# A nanobody against a Cytophagales SpoIIAA-like protein

This site poses a problem of mixed chemistry: hydrophobic side chains on helices and loops lie among amides and charges of both signs. A binder has to cover the greasy parts while leaving the polar groups with partners or access to water. The target is a SpoIIAA-like protein from Cytophagales, possibly a single domain of it, and the binder is a nanobody (VHH). None of these binders has been made or assayed; all structures and binding effects are predictions.

Target sequence: MLIYESDYSIFKYDEENSIFSHIFKPATEDLDAEKFKKEMLIYLEYFEKYKPKRALVNNQEMQFIIVPKLQNWHAQNIFPKCIELGVELAAIVISPDLFAHISMEQLMEEEKSGAVTVKYFEDVDEATKWLIS

Starting nanobody: QVQLQESGGGLVQAGGSLRLSCAASGSTDDIFFMGWYRQAPGKQRELLASIFGVDFIKYADSVKDRFTISRDNAKNTVYLQINSLKPEDTAVYYCNSKSYAGRRPIEDYWGQGTQVTVSS

Modelled complex:
Amino acid sequence: MLIYESDYSIFKYDEENSIFSHIFKPATEDLDAEKFKKEMLIYLEYFEKYKPKRALVNNQEMQFIIVPKLQNWHAQNIFPKCIELGVELAAIVISPDLFAHISMEQLMEEEKSGAVTVKYFEDVDEATKWLIS
Amino acid sequence: QVQLQESGGGLVQAGGSLRLSCAASGSTDDIFFMGWYRQAPGKQRELLASIFGVDFIKYADSVKDRFTISRDNAKNTVYLQINSLKPEDTAVYYCNSKSYAGRRPIEDYWGQGTQVTVSS
């Protein structure tokens, strides 16, 4: 079910499987650090509302490089709160843009507690199968 | 406005080693790429080793067994360890950084270079 859309993001929630999906849009090539932070704070608002067990991040259209300082901001301001809210699994569908992919992988590696199991996929359907297996 | 300062070059005998340093200062927050290049007289500048973000590293095939790129804990300095040096490694070695706004490259910065001379 579509629950939010901006220029940069689509959020969907599958209530039956407790899957919260963040789909990045092509306009992310024009995203900047402040707009990225805003999108992630809105993401956190929806995470608080739905308290999903499973997250899907779809980077197939993602073109934004998450620089190291912004990765650290996410690790301090977003990840801990998502973990408190109960997320256990995160499936990341990779970007064909190498730099966007590298930066997302580095962002996800900042989660050091082991509370969330993270796995990477090229295909959305394989990511979804893994989340519900 | 990033400033890059290379150091550690010099004269060394074949088979020897050097450790090159590149210190970055200024507006370093948007740096995603740092790399080492070299240029011998009359040749094109050649990418040798690079770091993307915090820890993703790539090497040129020609040097991957002999050269190691690393960074210190402050993340504003990168190093190039250059081992088993050969006369053909003689060149000026340059540090480069690239900053990005989103996916768009903003700035491409170069140091002044450090000379490495390998004698037989």

Numbering runs sequentially along each chain and follows no antibody scheme. Each variant is built on and compared with the baseline, the best design up to that point. Substitutions are always in the binder.

## Around target Phe99, Ile102 and Lys69

The first variant combines Phe52Met and Arg103Phe. In CDR2, Phe52 rests on target Phe99, while Arg103 in CDR3 lies against target Gln63, Ile65 and Phe99 and forms a salt bridge with Asp97. The pair is inferior by the score. Met52 keeps its predecessor's contacts and Phe103 gains a backbone hydrogen bond to target Gln63, but the salt bridge goes, as does binder Asp55's hydrogen bond to target Gln106. Those losses may outweigh the gains.

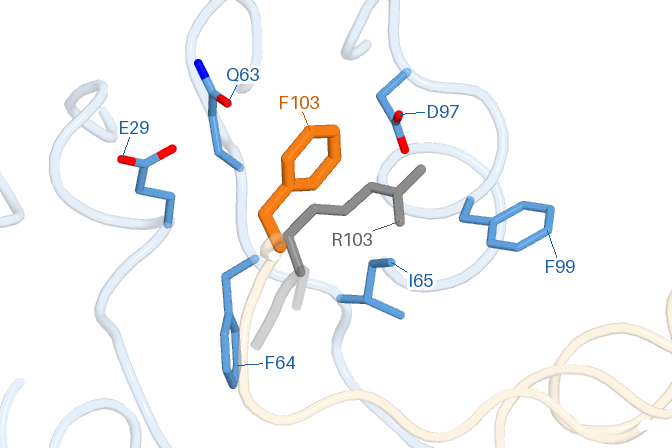
Arg103Phe near target Gln63, Ile65, Asp97 and Phe99, with the old side chain gray, the new one orange and target residues blue. The close-ups each come from a single predicted structure, whose polar contacts are dashed; some don't hold up in repeat predictions, and the text doesn't count them.

Asp30Trp alters a CDR1 residue that grazes target Val67, and Phe56Ile alters a CDR2 ring that leans on target Ile102. By the score, this variant is far inferior. It has no reliable pose, so any explanation is tentative: tryptophan may be too bulky, or isoleucine a poor stand-in for the flat ring.

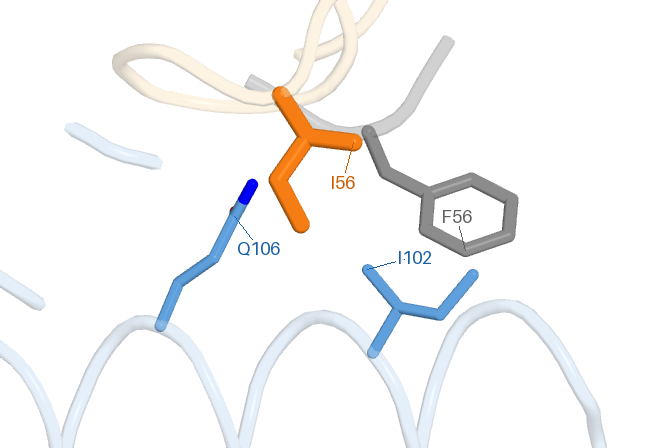
Phe56Ile beside target Ile102 and Gln106.

Next come Asp55Glu and Gly102Ser. Binder Asp55 hydrogen-bonds to target Gln106, close to the like charge of Glu109, and binder Gly102 pairs its backbone with that of target Ile65. The result is much inferior, with no dependable placement. Glutamate retains the potentially repulsive charge, and serine may restrict a turn that relies on glycine.

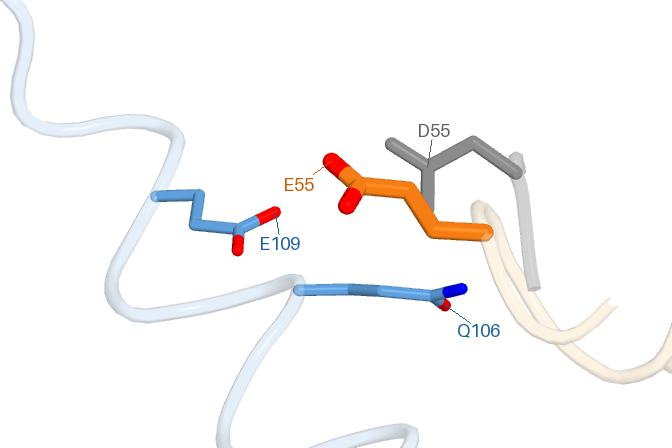
Asp55Glu with target Gln106 and Glu109.

Asp29Asn and Asp30Asn neutralize two CDR1 acids, the first salt-bridged to target Lys69 and the second just brushing Val67. The score rates this far inferior, and the pose is uncertain. Since asparagine nearly matches aspartate in shape, negative charge near the lysine probably matters.

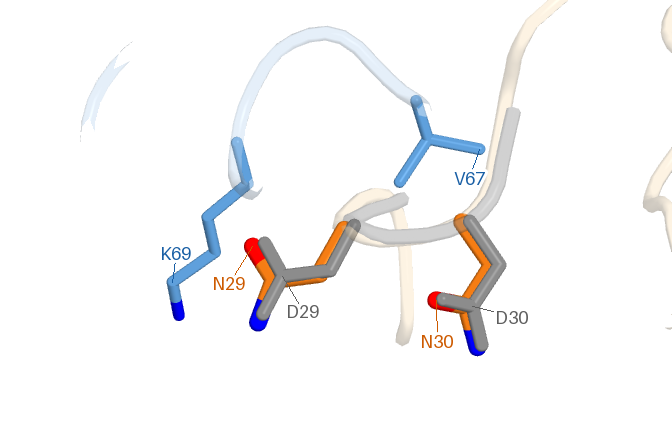
Asp29Asn and Asp30Asn near target Val67 and Lys69.

## CDR3, CDR2 and the target's Gln63 loop

Met34Thr changes a residue with no steady target contact, and Arg103Asn replaces the arginine paired with target Asp97. This variant is superior by the score and becomes the baseline. Asn103 hydrogen-bonds to target Gln63 and Asp97, pairs backbones with Gln63 and still touches Ile65. Binder Arg104 also gains a hydrogen bond to the backbone of target Glu29. This network plausibly compensates for the salt bridge, although Thr34, still out of contact, could help indirectly.

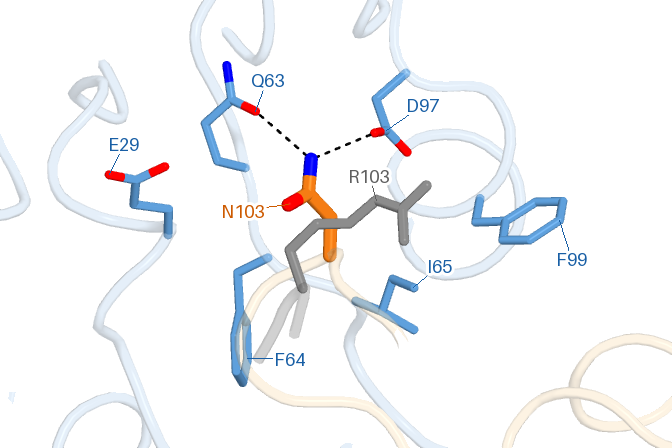
Arg103Asn among target Glu29, Gln63, Ile65 and Asp97.

Asp55Pro and Gly102Asp revisit the residues bonded to target Gln106 and Ile65, respectively. The combination proves far inferior, and no convincing complex emerges. Both substitutions narrow the backbone's options, which could distort either loop.

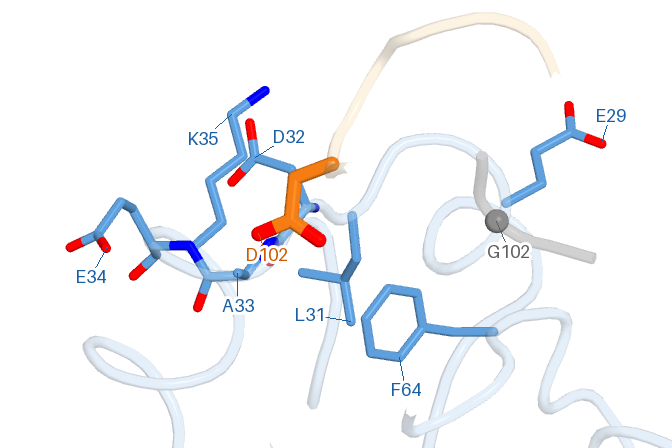
Gly102Asp near target Glu29, Asp32, Glu34 and Phe64.

Phe52Ile and Asp55Ile act on the ring covering target Phe99 and the acid bonded to target Gln106. Here the score shows a far inferior design. Ile52 still meets Phe99 and adds target Ile102, but Ile55 scarcely reaches Gln106, and binder Arg104 loses its bond to target Glu29. Extra packing by binder Phe32 and Phe33 apparently cannot repay the missing hydrogen bonds.

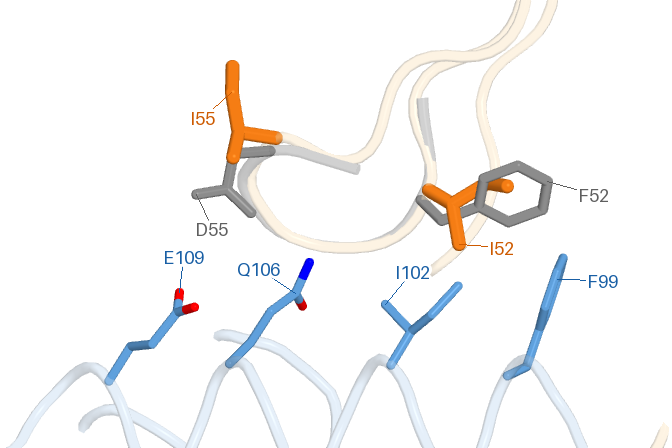
Phe52Ile and Asp55Ile facing target Phe99, Ile102, Gln106 and Glu109.

## The hydrophobic patch and its rim

Phe32His replaces a ring nestled among target Ile65, Val67, Phe99, Ile102 and Ser103, and Gly53Trp enlarges a residue that skims target Pro68 and Gln106. The variant is inferior by a wide margin and cannot be placed with confidence. Histidine is probably too polar for this patch, and tryptophan may find no room.

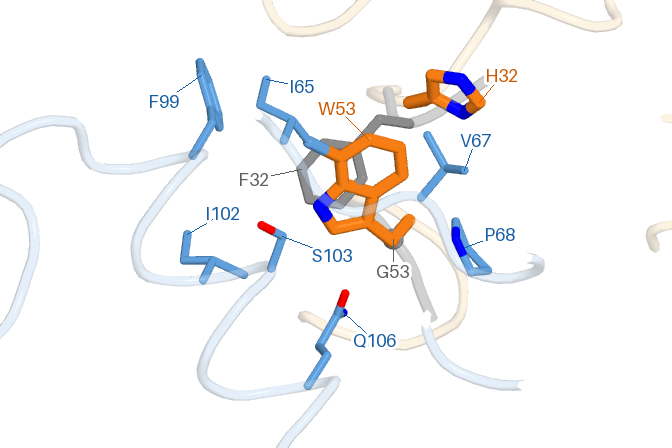
Phe32His and Gly53Trp with target Ile65, Val67, Pro68, Phe99, Ile102 and Gln106.

Asp30Tyr, at the light contact with target Val67, is paired with Tyr100Leu, at a ring lying on target Ile65 and Phe99. The outcome is far inferior by the score, with an unresolved pose. Losing either a CDR1 charge or a broad aromatic face could account for it.

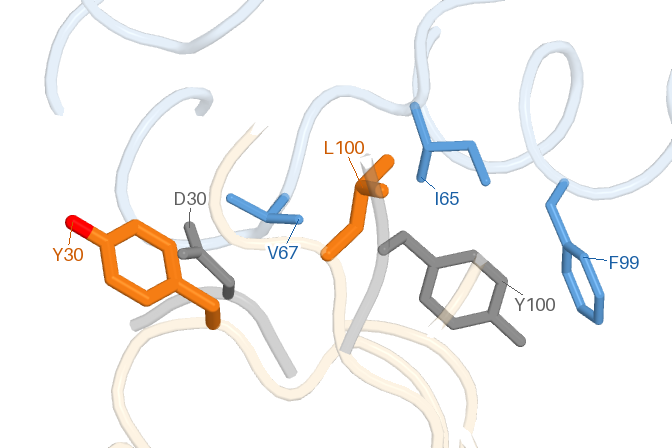
Tyr100Leu and Asp30Tyr near target Ile65, Val67 and Phe99.

Asp30Met changes the same peripheral acid, while Asn103Leu removes the amide bonded to target Gln63 and Asp97. The score marks the pair as much inferior. With no trustworthy pose, the cost cannot be assigned, though every variant so far that removes Asp30 has fared badly.

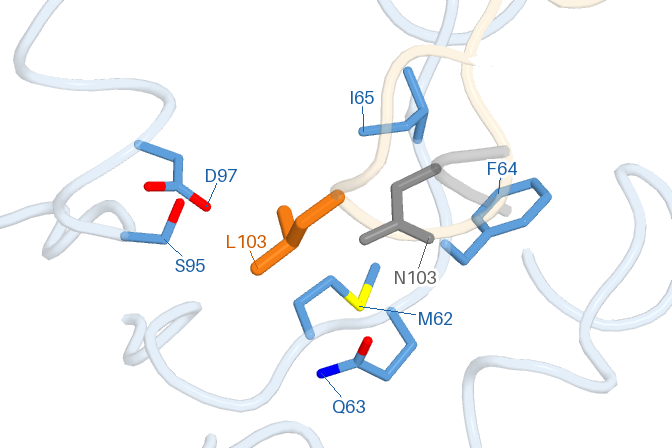
Asn103Leu beside target Gln63, Phe64, Ile65 and Asp97.

In CDR2, Val54Trp and Phe56Arg replace a valine touching target Pro68 and Gln106 and the ring on target Ile102. This design is inferior. Trp54 hydrogen-bonds to the backbone of Pro68, and Arg56 keeps Ile102 while forming a salt bridge with target Glu105. However, position 54 loses its packing and backbone bond with Gln106, and binder Phe32 leaves target Val67. The original fit may be worth more than these new, probably exposed, polar contacts.

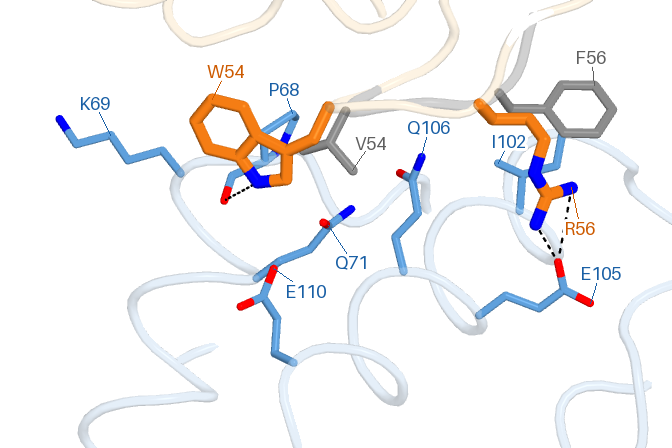
Val54Trp and Phe56Arg near target Pro68, Ile102, Glu105 and Gln106.

## CDR1 and the neighboring loops

Asp29Tyr removes the salt-bridge partner of target Lys69, and Gly102Ala adds a methyl group to the residue bonded to target Ile65. Together they are far inferior by the score and yield no credible pose. The lost charge may be responsible, but this is also another setback involving binder Gly102.

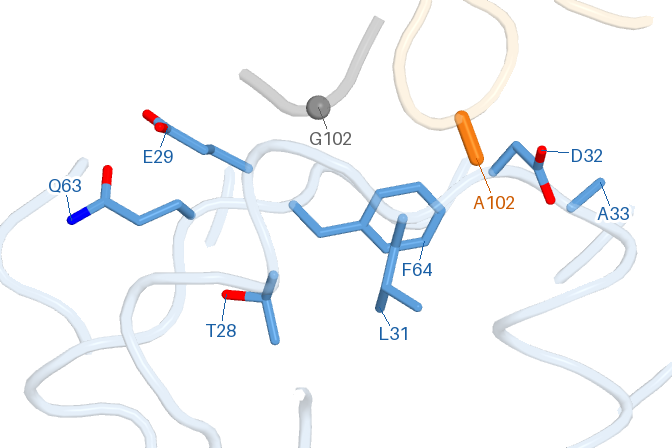
Gly102Ala near target Glu29, Gln63 and Phe64.

Thr28Ile and Ile31Phe change CDR1 residues that do little directly: Thr28 has no steady contact, and Ile31 only grazes target Val67 and Pro68. The score finds this variant superior, and both substitutions enter the baseline. The new side chains touch no more than the old, but their neighbors rearrange. Binder Asp29 now lies on target Pro68 and pairs backbones with Lys69, while Asp30 takes over the salt bridge. Binder Phe32 loses target Val67, and Tyr100 loses target Phe99. The benefit seems to come from reshaping the loop.

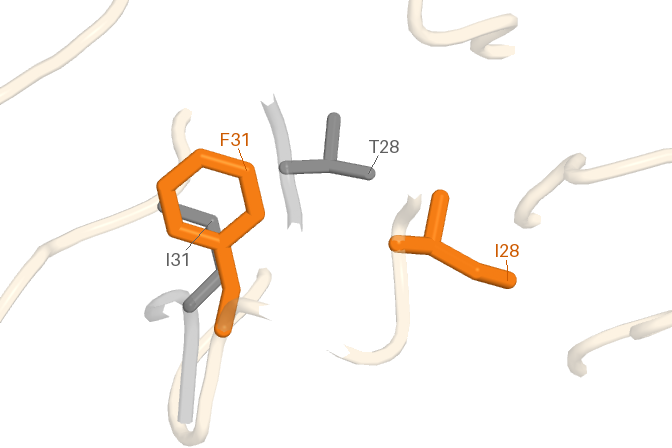
Ile31Phe and Thr28Ile, with no target residue close enough to be drawn.

Gly53Ala and Phe56Tyr are small additions to the glycine near target Pro68 and Gln106 and the ring on target Ile102. The design comes out far inferior, without a settled pose. CDR2 may lack space for the methyl, or the hydroxyl may be buried without a partner.

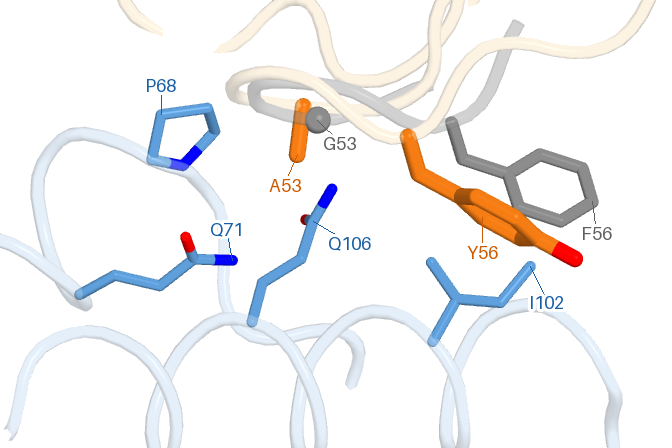
Phe56Tyr and Gly53Ala with target Pro68, Gln71, Ile102 and Gln106.

Asp55Asn neutralizes the acid between target Gln106 and Glu109, and Asn103Leu again replaces the amide bonded to target Gln63 and Asp97. This combination is superior by the score and is carried forward. Asn55 keeps the bond to Gln106 without a like charge facing Glu109. Leu103 gives up side-chain hydrogen bonds but retains the backbone bond to Gln63 and adds packing on target Phe64, while binder Gly102 loses its bond to target Ile65. Either substitution could supply the gain. Leucine's acceptance here points to Asp30Met as the earlier problem, though the baselines differ.

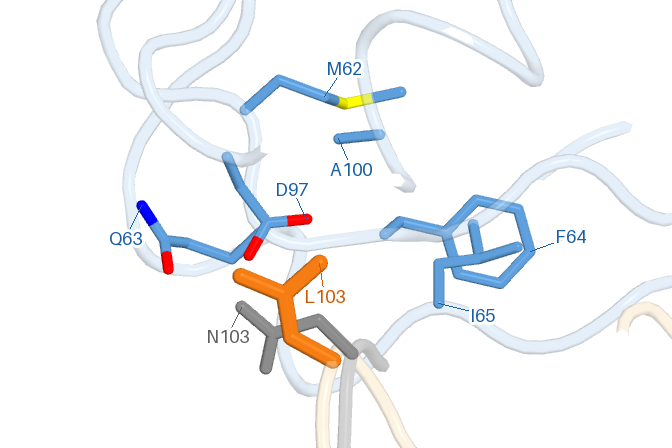
Asn103Leu among target Gln63, Phe64, Ile65 and Asp97.

## Around target Pro68

Asp29Tyr returns, now with Val54Ser. At this stage binder Asp29 touches target Pro68 and hydrogen-bonds to Asn72 and the Lys69 backbone, while Val54 spans target Pro68 and Gln106. By the score the variant is greatly inferior. The pose shifts: Tyr29 keeps only Pro68, Ser54 has no steady contact, and binder Asp30 loses its salt bridge. Two anchors appear to loosen together.

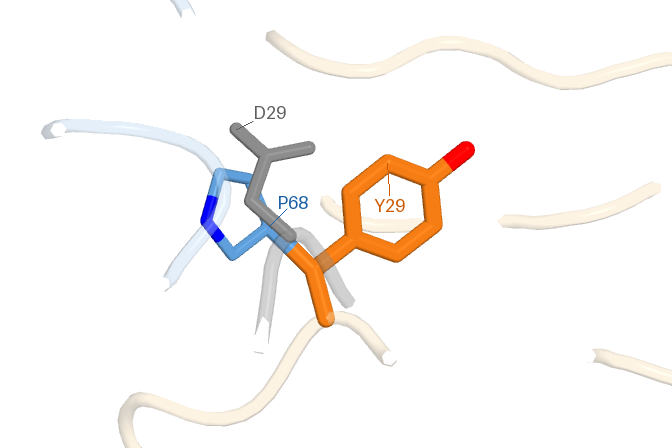
Asp29Tyr beside target Pro68.

Asp29Asn alters that same CDR1 contact with target Pro68, Lys69 and Asn72, and Phe56Thr shrinks the side chain on target Ile102. The pair is far inferior, and its placement is unreliable. Reduced charge near the lysine and reduced cover of the isoleucine are both plausible causes.

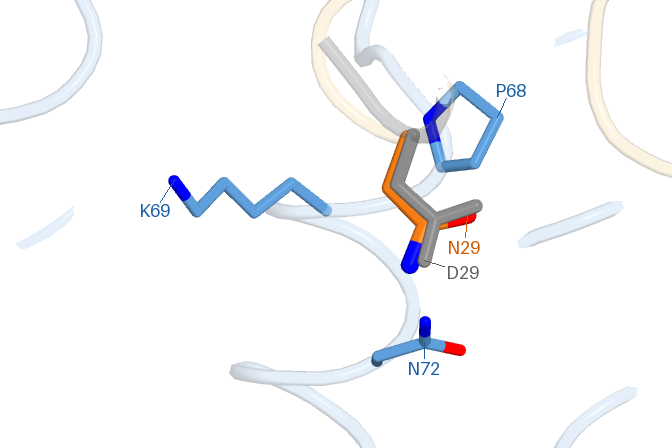
Asp29Asn near target Pro68, Lys69 and Asn72.

## The resulting interface

The best design carries Thr28Ile, Ile31Phe, Met34Thr, Asp55Asn and Arg103Leu, the last reached by way of asparagine. It is far superior to the start by the score, and its interface is confidently predicted.

Final nanobody: QVQLQESGGGLVQAGGSLRLSCAASGSIDDFFFTGWYRQAPGKQRELLASIFGVNFIKYADSVKDRFTISRDNAKNTVYLQINSLKPEDTAVYYCNSKSYAGLRPIEDYWGQGTQVTVSS

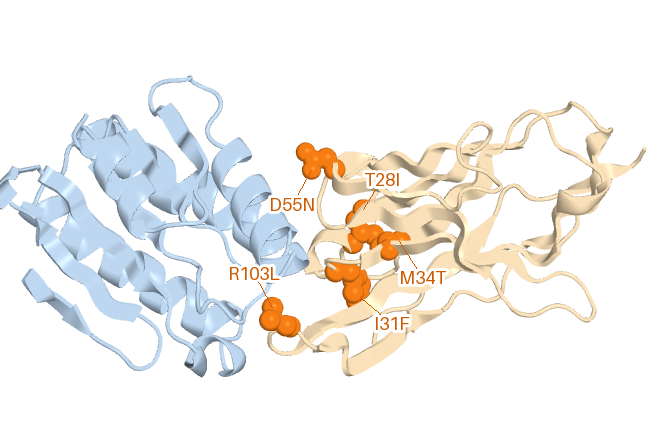
The final complex, with the target pale blue, the binder pale orange and side chains that differ from the start shown as orange spheres.

## What this target wants

Because the substitutions come in pairs, preferences at single positions are inferences. The predictions favor aromatic rings at binder positions 32, 52, 56 and 100, covering the target's Ile65, Phe99 and Ile102. Binder Val54, joined by framework Arg71, rests on target Pro68.

At the rim, they favor aspartates at binder positions 29 and 30, facing target Lys69 and Asn72, with hydrophobic neighbors at 28 and 31 that may shape the loop. Target Gln106 takes backbone hydrogen bonds from binder positions 52 and 54 and suits a neutral amide at 55, given nearby target Glu109. Binder position 103 accommodates leucine or asparagine, each pairing backbones with target Gln63.

The predictions argue against removing the CDR1 acids, replacing the interface rings, giving up contacts with target Gln106, or adding side chains to binder Gly53 and Gly102.